Side-chain requirements for a nanobody against a RelE/ParE family toxin

The chemical problem at this site was to cover an exposed patch of aromatic and aliphatic side chains while accommodating the arginines, lysines and amides around it. Burying nonpolar surface is favorable, but polar groups stripped of water need new partners. The target was a type II toxin-antitoxin system RelE/ParE family toxin from Paratractidigestivibacter sp., and the binder a 126-residue nanobody, numbered sequentially along its chain. All structures and binding effects described here were computed, not measured.

Target sequence: MACKVFESLEARRDLWGTLEYLESVDETGKVVRDLAAGYKAFKQNVEKFPEMYPYSTEPRLCACGCRRARAGKYIVLYKYESGEVKVAHLFHQAQDYAKLV

Starting nanobody: EVQLVESGGGLVQAGDSLRLSCTASGRIYSSDLMAWFRQAPGKEREFVSVIDLEDGAADYADSVRGRFSISADSAKNTVYLQMNSLKPEDTAVYYCAVIEDYDDDDDDGGVDLLHWGQGTQVTVSS

Predicted structure:
Amino acid sequence: MACKVFESLEARRDLWGTLEYLESVDETGKVVRDLAAGYKAFKQNVEKFPEMYPYSTEPRLCACGCRRARAGKYIVLYKYESGEVKVAHLFHQAQDYAKLV
Amino acid sequence: EVQLVESGGGLVQAGDSLRLSCTASGRIYSSDLMAWFRQAPGKEREFVSVIDLEDGAADYADSVRGRFSISADSAKNTVYLQMNSLKPEDTAVYYCAVIEDYDDDDDDGGVDLLHWGQGTQVTVSS
Repeated sequence: MACKVFESLEARRDLWGTLEYLESVDETGKVVRDLAAGYKAFKQNVEKFPEMYPYSTEPRLCACGCRRARAGKYIVLYKYESGEVKVAHLFHQAQDYAKLV
Repeated sequence: EVQLVESGGGLVQAGDSLRLSCTASGRIYSSDLMAWFRQAPGKEREFVSVIDLEDGAADYADSVRGRFSISADSAKNTVYLQMNSLKPEDTAVYYCAVIEDYDDDDDDGGVDLLHWGQGTQVTVSS
């Protein structure tokens, strides 16, 4: 059965802020479309299979139960707890995001 | 287009081991994940295990953790599922899958990032 996906306030801010920035700097629109499509696909996948993405390899994030998925060049951090998917953050893959959370 | 061929299924006794293989032909990227799912009669398909081809990170559903081990041989485009201490509850059709990082820049009507093989039957008798 599909499970419900919740987006934290931090995740929404990360996503909106990233999209707004990319629209301001991306001359082609490709990076915005890649992120939007990748994020949509991520949500569709975890609704059906919430455990399909591996735990983060970062020790602190792994200890917190954070899983990681890719959406274009971005990493989506989420947890699967109590039958629900909770999206926690979104970061660019080049960032040292373990230090930012 | 990626094609996935599973092999190694069969009939075994509880407590036995079995090794499944999945060979991919076509385009597989290091950013992709490869995974095993399974479907028991009358049940929905469920996640079993995943491996990140880039760094080798692996994870497992709780029901198989500690008994199953996933690995990959990128030179052969092959991923393996070593299944130890098999139980009758493990009886299912096992499917190999590719989880693409991104699949939305093509206009052919599909946005499904999961690509499935045809499955291999594993039957564990008590």

In the starting model, nanobody F37, F47, L114 and W116 covered target F49 and M52, while L33, V50 and I99 lay against target M52, Y53 and P54. Acidic CDR2 residues paired with target R67, R68 and R70, and CDR3 reached the target helix bearing A41. Each variant was built on, and compared with, the best design so far, termed the incumbent.

After S31D/E100R/G110D/L114F, predicted affinity for the target was lower. L114 had rested on target F49 and M52, whereas the other positions made little contact. The variant could not be placed reliably, leaving its new contacts unknown and the responsible mutation unidentified.

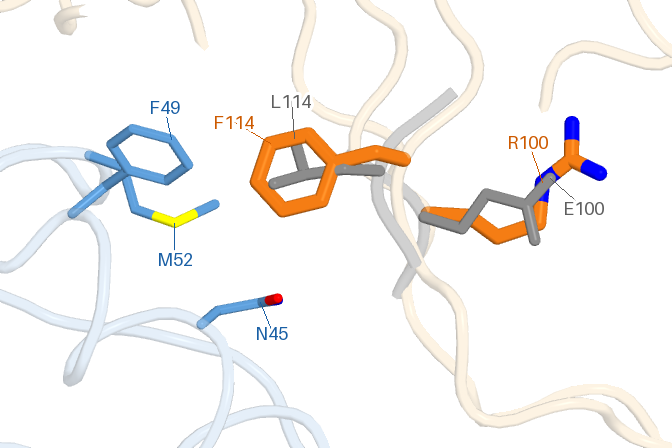
L114F and E100R with target N45, F49 and M52, showing old side chains in gray, new ones in orange and target residues in blue. In every panel, a dashed line is a polar contact in that particular model; the text follows the consensus of the predictions, so the two can differ.

Predicted binding after L113S was better than that of the incumbent. The CDR3 leucine had leaned on target A41, and the serine instead hydrogen-bonded to target N45. A small polar residue probably suited this amide-bearing helix face better. The mutation was carried forward.

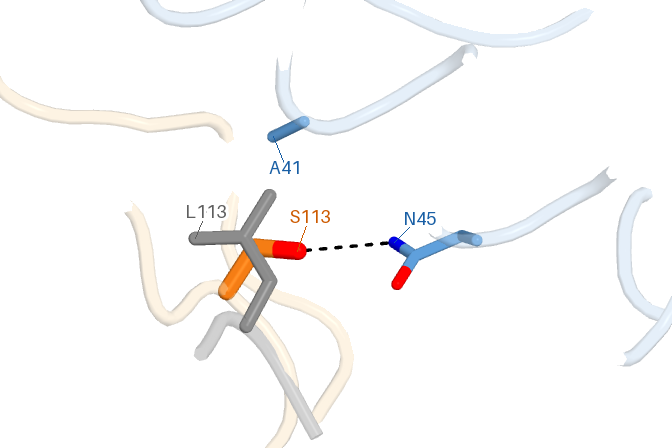
L113S with target A41 and N45.

Engineered into the incumbent, I99L/L114F greatly loosened modelled binding. Both original CDR3 residues had touched target M52, with I99 also reaching Y53 and L114 reaching F49. No dependable complex emerged. The new shapes may have fitted this patch poorly, although neither was tested alone.

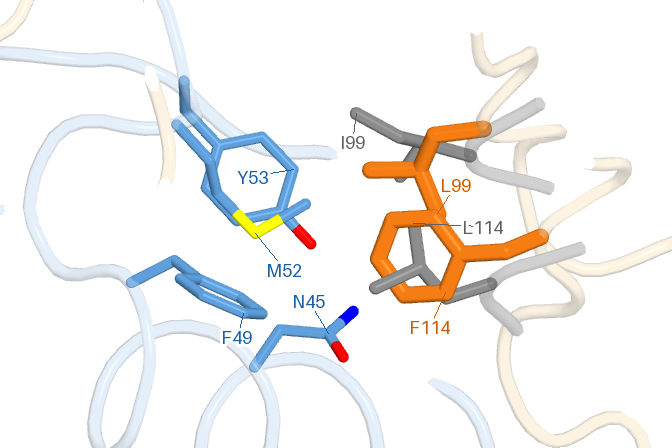
L114F and I99L with target N45, F49, M52 and Y53.

After V111D, predicted affinity was about the same, and the incumbent stood. The CDR3 valine had lain against target K40. The aspartate only grazed target K40 and Q44, forming no salt bridge despite its complementary charge.

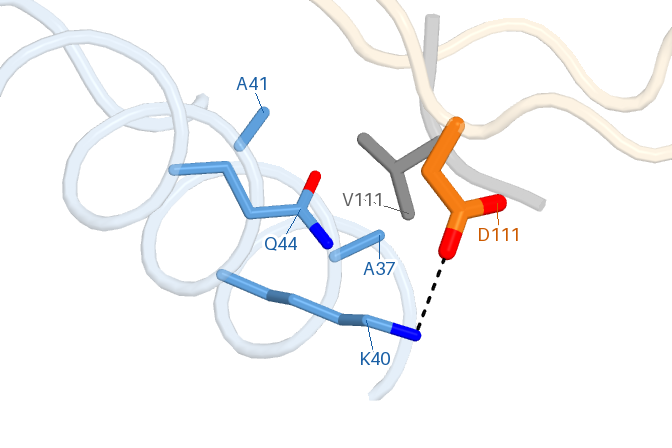
V111D with target A37, K40, A41 and Q44.

Computed binding after V111E was on par with that of the incumbent, which was retained. The longer acid found no lasting partner, suggesting that valine's contact with target K40 was worth little. An unfavorable approach of nanobody D104 to target D34 also disappeared, without net benefit.

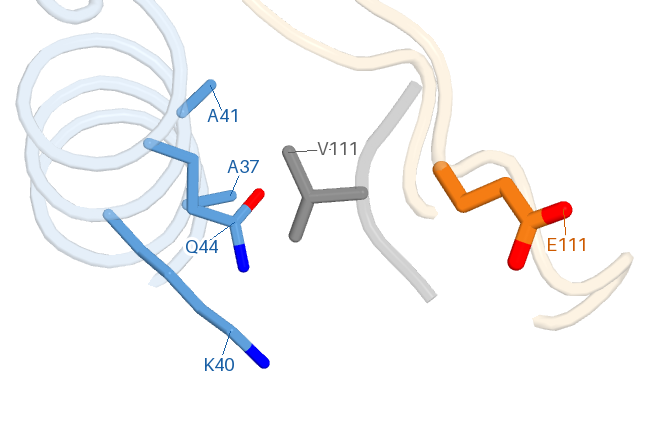
V111E with target A37, K40, A41 and Q44.

The D52Y/D101G/Y102L/D104S mutations were predicted to loosen binding sharply. In CDR2, Y52 lay against target P54, R68 and R70 and hydrogen-bonded to the R68 backbone, but the salt bridge to R68 was gone. In CDR3, G101 lost the contact with target R70 and the hydrogen bond to G72, L102 left target A37, and S104 gave up interactions with target R33 and D34. The tyrosine apparently could not offset these combined losses.

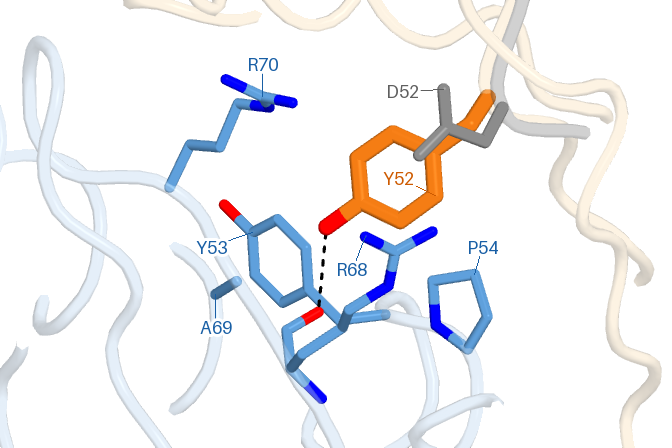
D52Y with target Y53, P54, R68, A69 and R70.

After D103M, expected affinity was essentially unchanged, and the mutation was not kept. The CDR3 aspartate had paired with target K30 while lying near the like-charged D34. Methionine settled against target G72 and K73 instead, plausibly trading a mixed electrostatic contribution for modest packing.

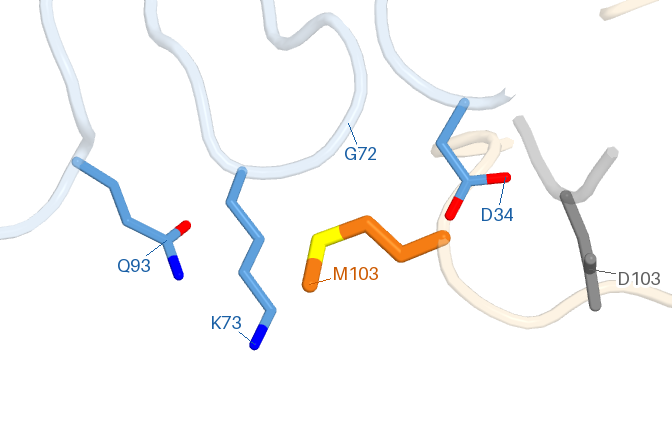
D103M with target D34, G72, K73 and Q93, the old binder laid onto the new pose.

Predicted binding after D52Q/D59M was far worse than that of the incumbent. These CDR2 aspartates had formed salt bridges with target R68 and R67, respectively, and D59 had also touched target P54 and Y55. No trustworthy arrangement was obtained, consistent with a need for negative charge opposite this basic strand.

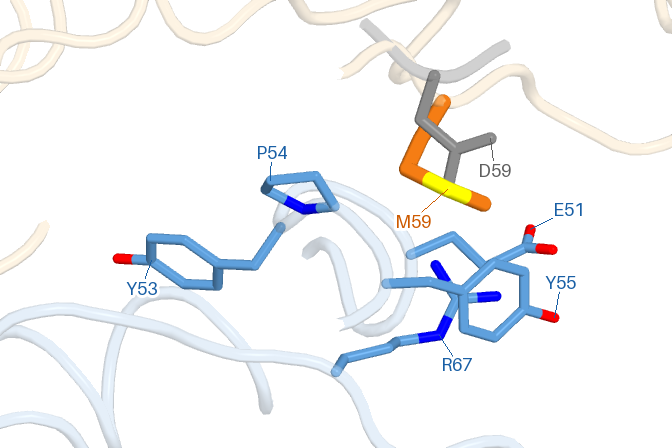
D59M with target E51, Y53, P54, Y55 and R67.

Introduced into the incumbent, V111L roughly preserved modelled binding and was not adopted. Leucine relinquished target K40 and merely brushed Q44. In this background, neither charge nor added bulk at the position seemed to matter.

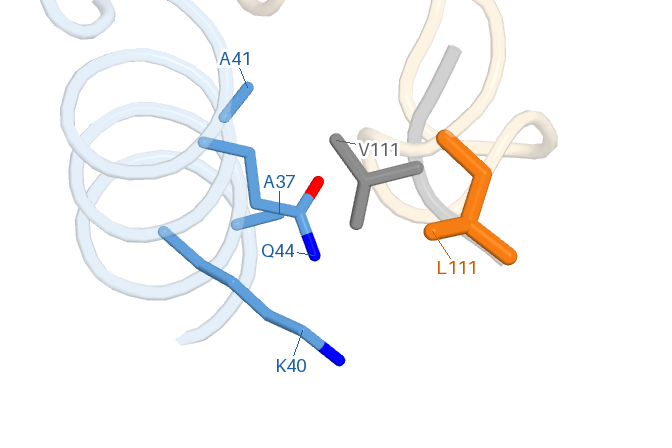
V111L with target A37, K40, A41 and Q44.

After D32Y/A58N/G110A/V111D, predicted affinity was higher, and this variant became the incumbent. The contacts at the mutated positions did not explain the gain: Y32, A110 and D111 had no persistent partner, and N58 only skimmed target P54. Elsewhere, nanobody L33 and A57 moved onto P54 as D59 left it, and D104 drew away from target D34. The benefit may have been indirect, and V111D alone had been neutral.

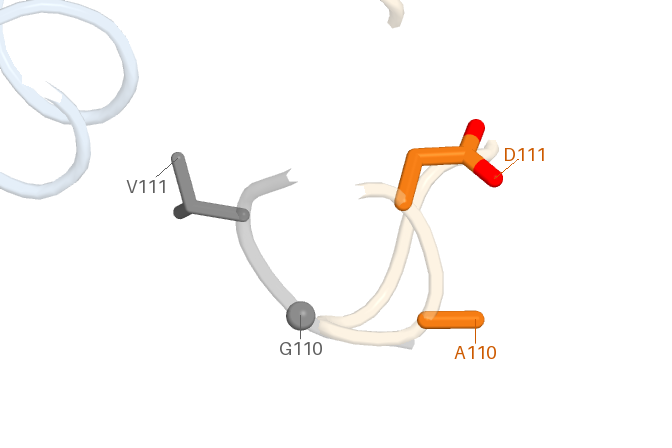
V111D and G110A, the old binder laid onto the new pose, with no target residue close enough to be drawn.

Computed binding after D55L was comparable to that of the incumbent, which remained in place. A CDR2 salt bridge to target R68 gave way to packing against the same arginine. This charge thus appeared dispensable, perhaps because D52 remained available to R68.

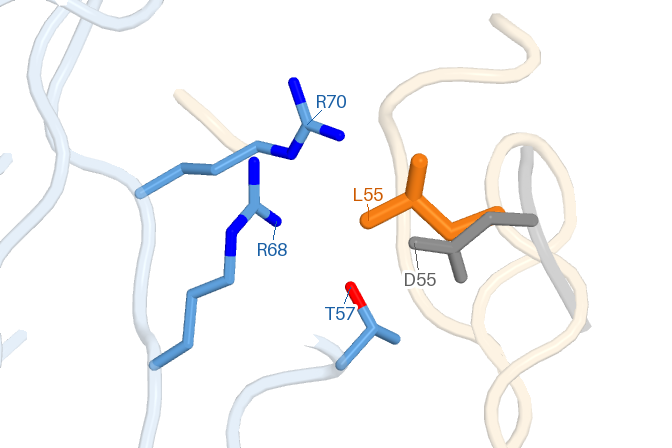
D55L with target T57, R68 and R70.

Together, Y32D/L33Y/N58A/S113L loosened predicted binding. In CDR1, Y33 kept leucine's contacts with target Y53 and P54 and added a hydrogen bond to the target R70 backbone. The other mutations restored starting residues: D32 grazed R70, A58 lost touch with P54, and L113 exchanged the hydrogen bond to target N45 for contact with A41. Undoing earlier gains could account for the decline, so Y33 could not be judged separately.

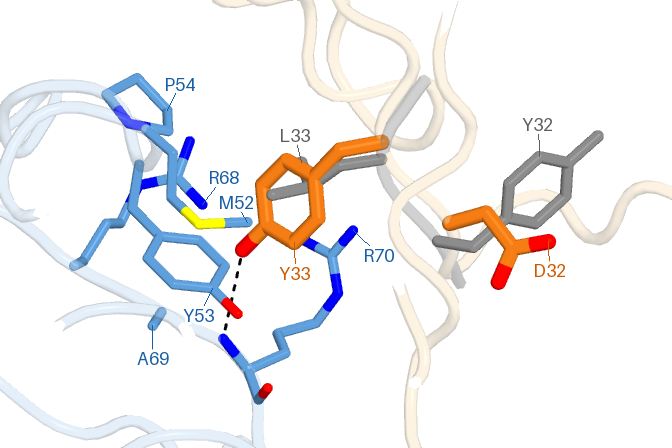
L33Y and Y32D with target M52, Y53, P54, R68, A69 and R70.

After V50F/E54I/D105E/L114F, predicted affinity was much lower. V50 had touched target P54, E54 and D105 had paired with target R70 and R33, and L114 had lain against target N45, F49 and M52. The resulting complex was too uncertain to interpret. Every variant carrying L114F shared this fate, which implicated the larger ring without isolating it.

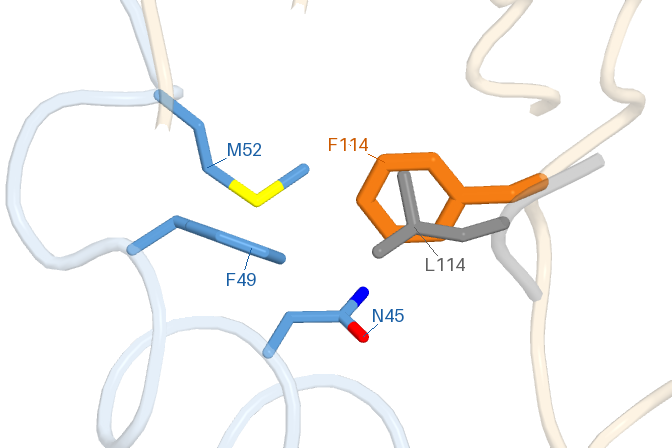
L114F with target N45, F49 and M52.

Modelled binding after V50T/D101P was better than that of the incumbent, and both mutations were carried forward. Threonine, similar in shape to valine, kept the contact with target P54 and added packing against target M52 and a hydrogen bond to its backbone. Proline preserved the contact with target R70 and the main-chain hydrogen bond to G72, possibly while stiffening CDR3. Either or both could have contributed.

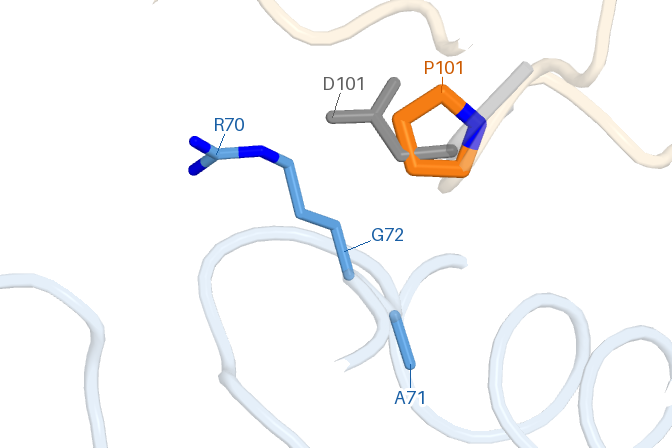
D101P with target R70, A71 and G72.

Engineered into the incumbent, I99P tightened predicted binding and was retained. Proline made only glancing contact with target N45 and M52, where isoleucine had rested on M52, and nanobody E54 lost its salt bridge to target R70. However, nanobody Y102 gained a main-chain hydrogen bond to target A37 and contact with A41, while L33 regained target P54. The proline probably acted by shaping CDR3 to meet the helix.

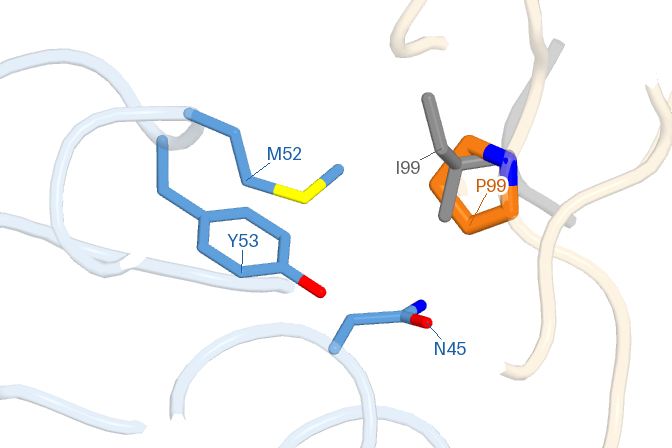
I99P with target N45, M52 and Y53.

After L33I/T50S, computed affinity was lower. Isoleucine still touched target Y53 and P54. Serine kept the hydrogen bond to the target M52 backbone but no longer lay against M52 or P54, suggesting that threonine's methyl group mattered, although altered branching at position 33 may also have contributed.

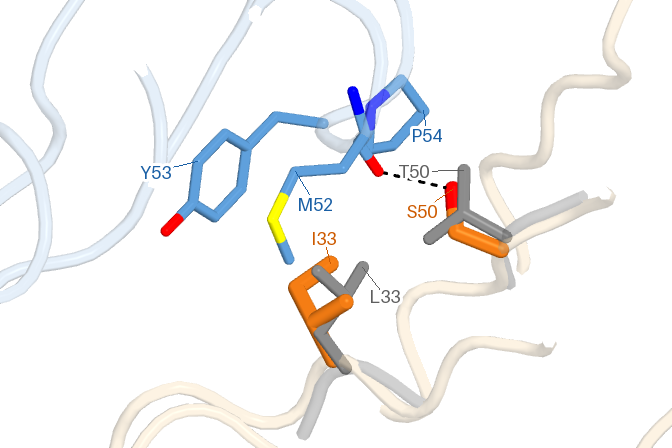
L33I and T50S with target M52, Y53 and P54.

Predicted binding after D52S/N58Q/D59L/A110T was worse than that of the incumbent. S52 forfeited salt bridges to target R68 and R70, and L59 exchanged the bridge to target R67 for added contact with Y53. Q58 drifted from target P54, and T110 lost a backbone hydrogen bond to target Q44. Neutralizing D52 and D59 had again accompanied a decline, though other mutations shared the responsibility.

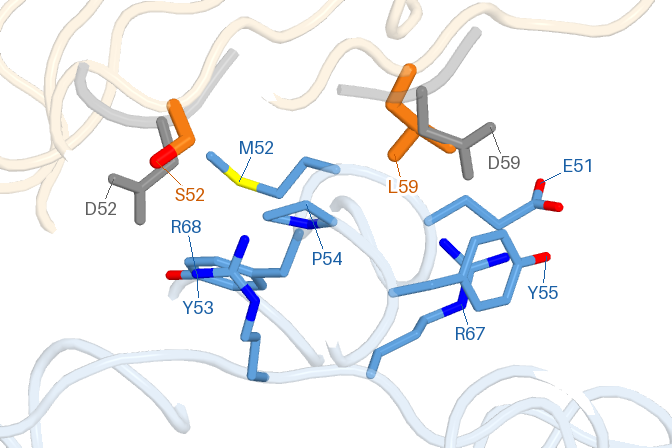
D59L and D52S with target E51, M52, Y53, P54, Y55, R67 and R68.

On its own, L33S greatly loosened modelled binding. Leucine had covered target Y53 and P54, and the short, polar serine reached neither consistently. Nanobody S113 also lost a backbone hydrogen bond to target Q44. This single substitution pointed to nonpolar bulk at position 33 as a central support of the interface.

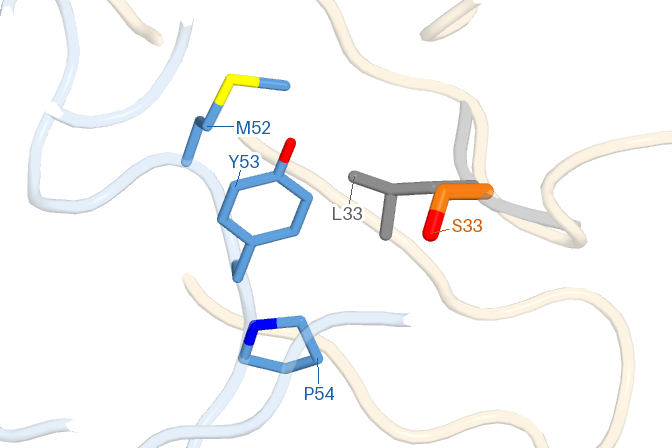
L33S with target M52, Y53 and P54.

After D111V/S113L, predicted affinity was lower. D111 had by then acquired a salt bridge to target K48, which valine replaced with a backbone hydrogen bond. L113 lay against target A41 and Q44 but lacked serine's hydrogen bonds to Q44 and N45, and nanobody Y102 withdrew from target A37 and K40. The result agreed with the earlier preference for S113, leaving the share of D111 unresolved.

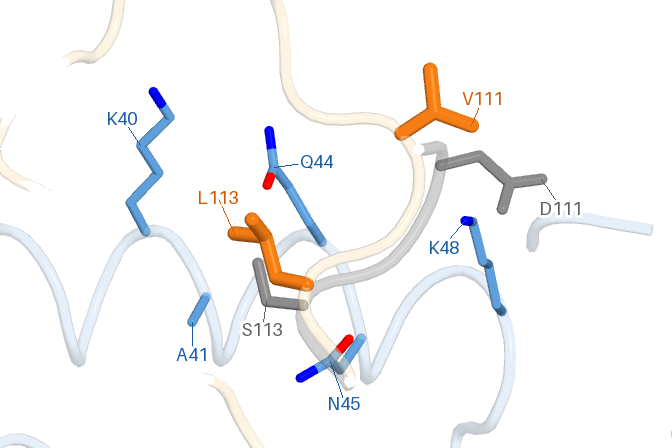
S113L and D111V with target K40, A41, Q44, N45 and K48.

The best design overall carried D32Y/V50T/A58N/I99P/D101P/G110A/V111D/L113S. Its interface was modelled with confidence, and it was predicted to bind far better than the starting nanobody.

Final nanobody: EVQLVESGGGLVQAGDSLRLSCTASGRIYSSYLMAWFRQAPGKEREFVSTIDLEDGANDYADSVRGRFSISADSAKNTVYLQMNSLKPEDTAVYYCAVPEPYDDDDDDGADDSLHWGQGTQVTVSS

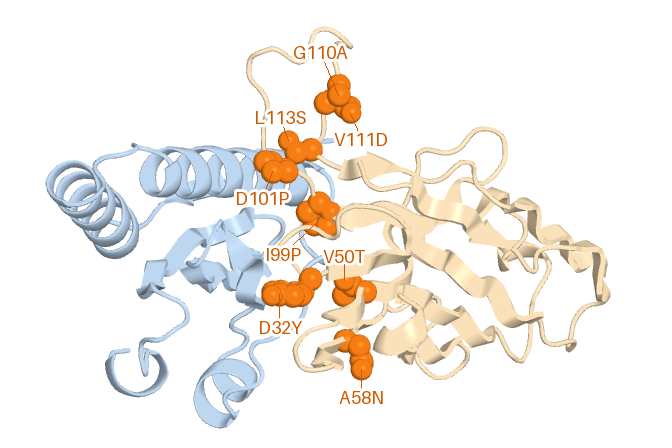
The final complex, with the target in pale blue, the binder in pale orange and side chains that differ from the start as orange spheres.

Taken together, the predictions favored a closely fitted nonpolar center with polar flanks. Nanobody L33 covered target Y53 and P54, T50 offered both packing and a hydroxyl to target M52, and L114 joined the untested framework aromatics over target F49 and M52. Opposite the target arginines, the models favored keeping D52 and D59, although neither was changed alone. Along the target helix, they favored a small hydrogen-bonding residue at nanobody position 113 and proline at 99, which appeared to seat Y102. Nanobody positions 55, 103 and 111 tolerated substitution when tested singly. The clearest features to avoid were a small polar residue at 33 and leucine at 113, followed, less certainly, by phenylalanine at 114 and the joint loss of charge at 52 and 59.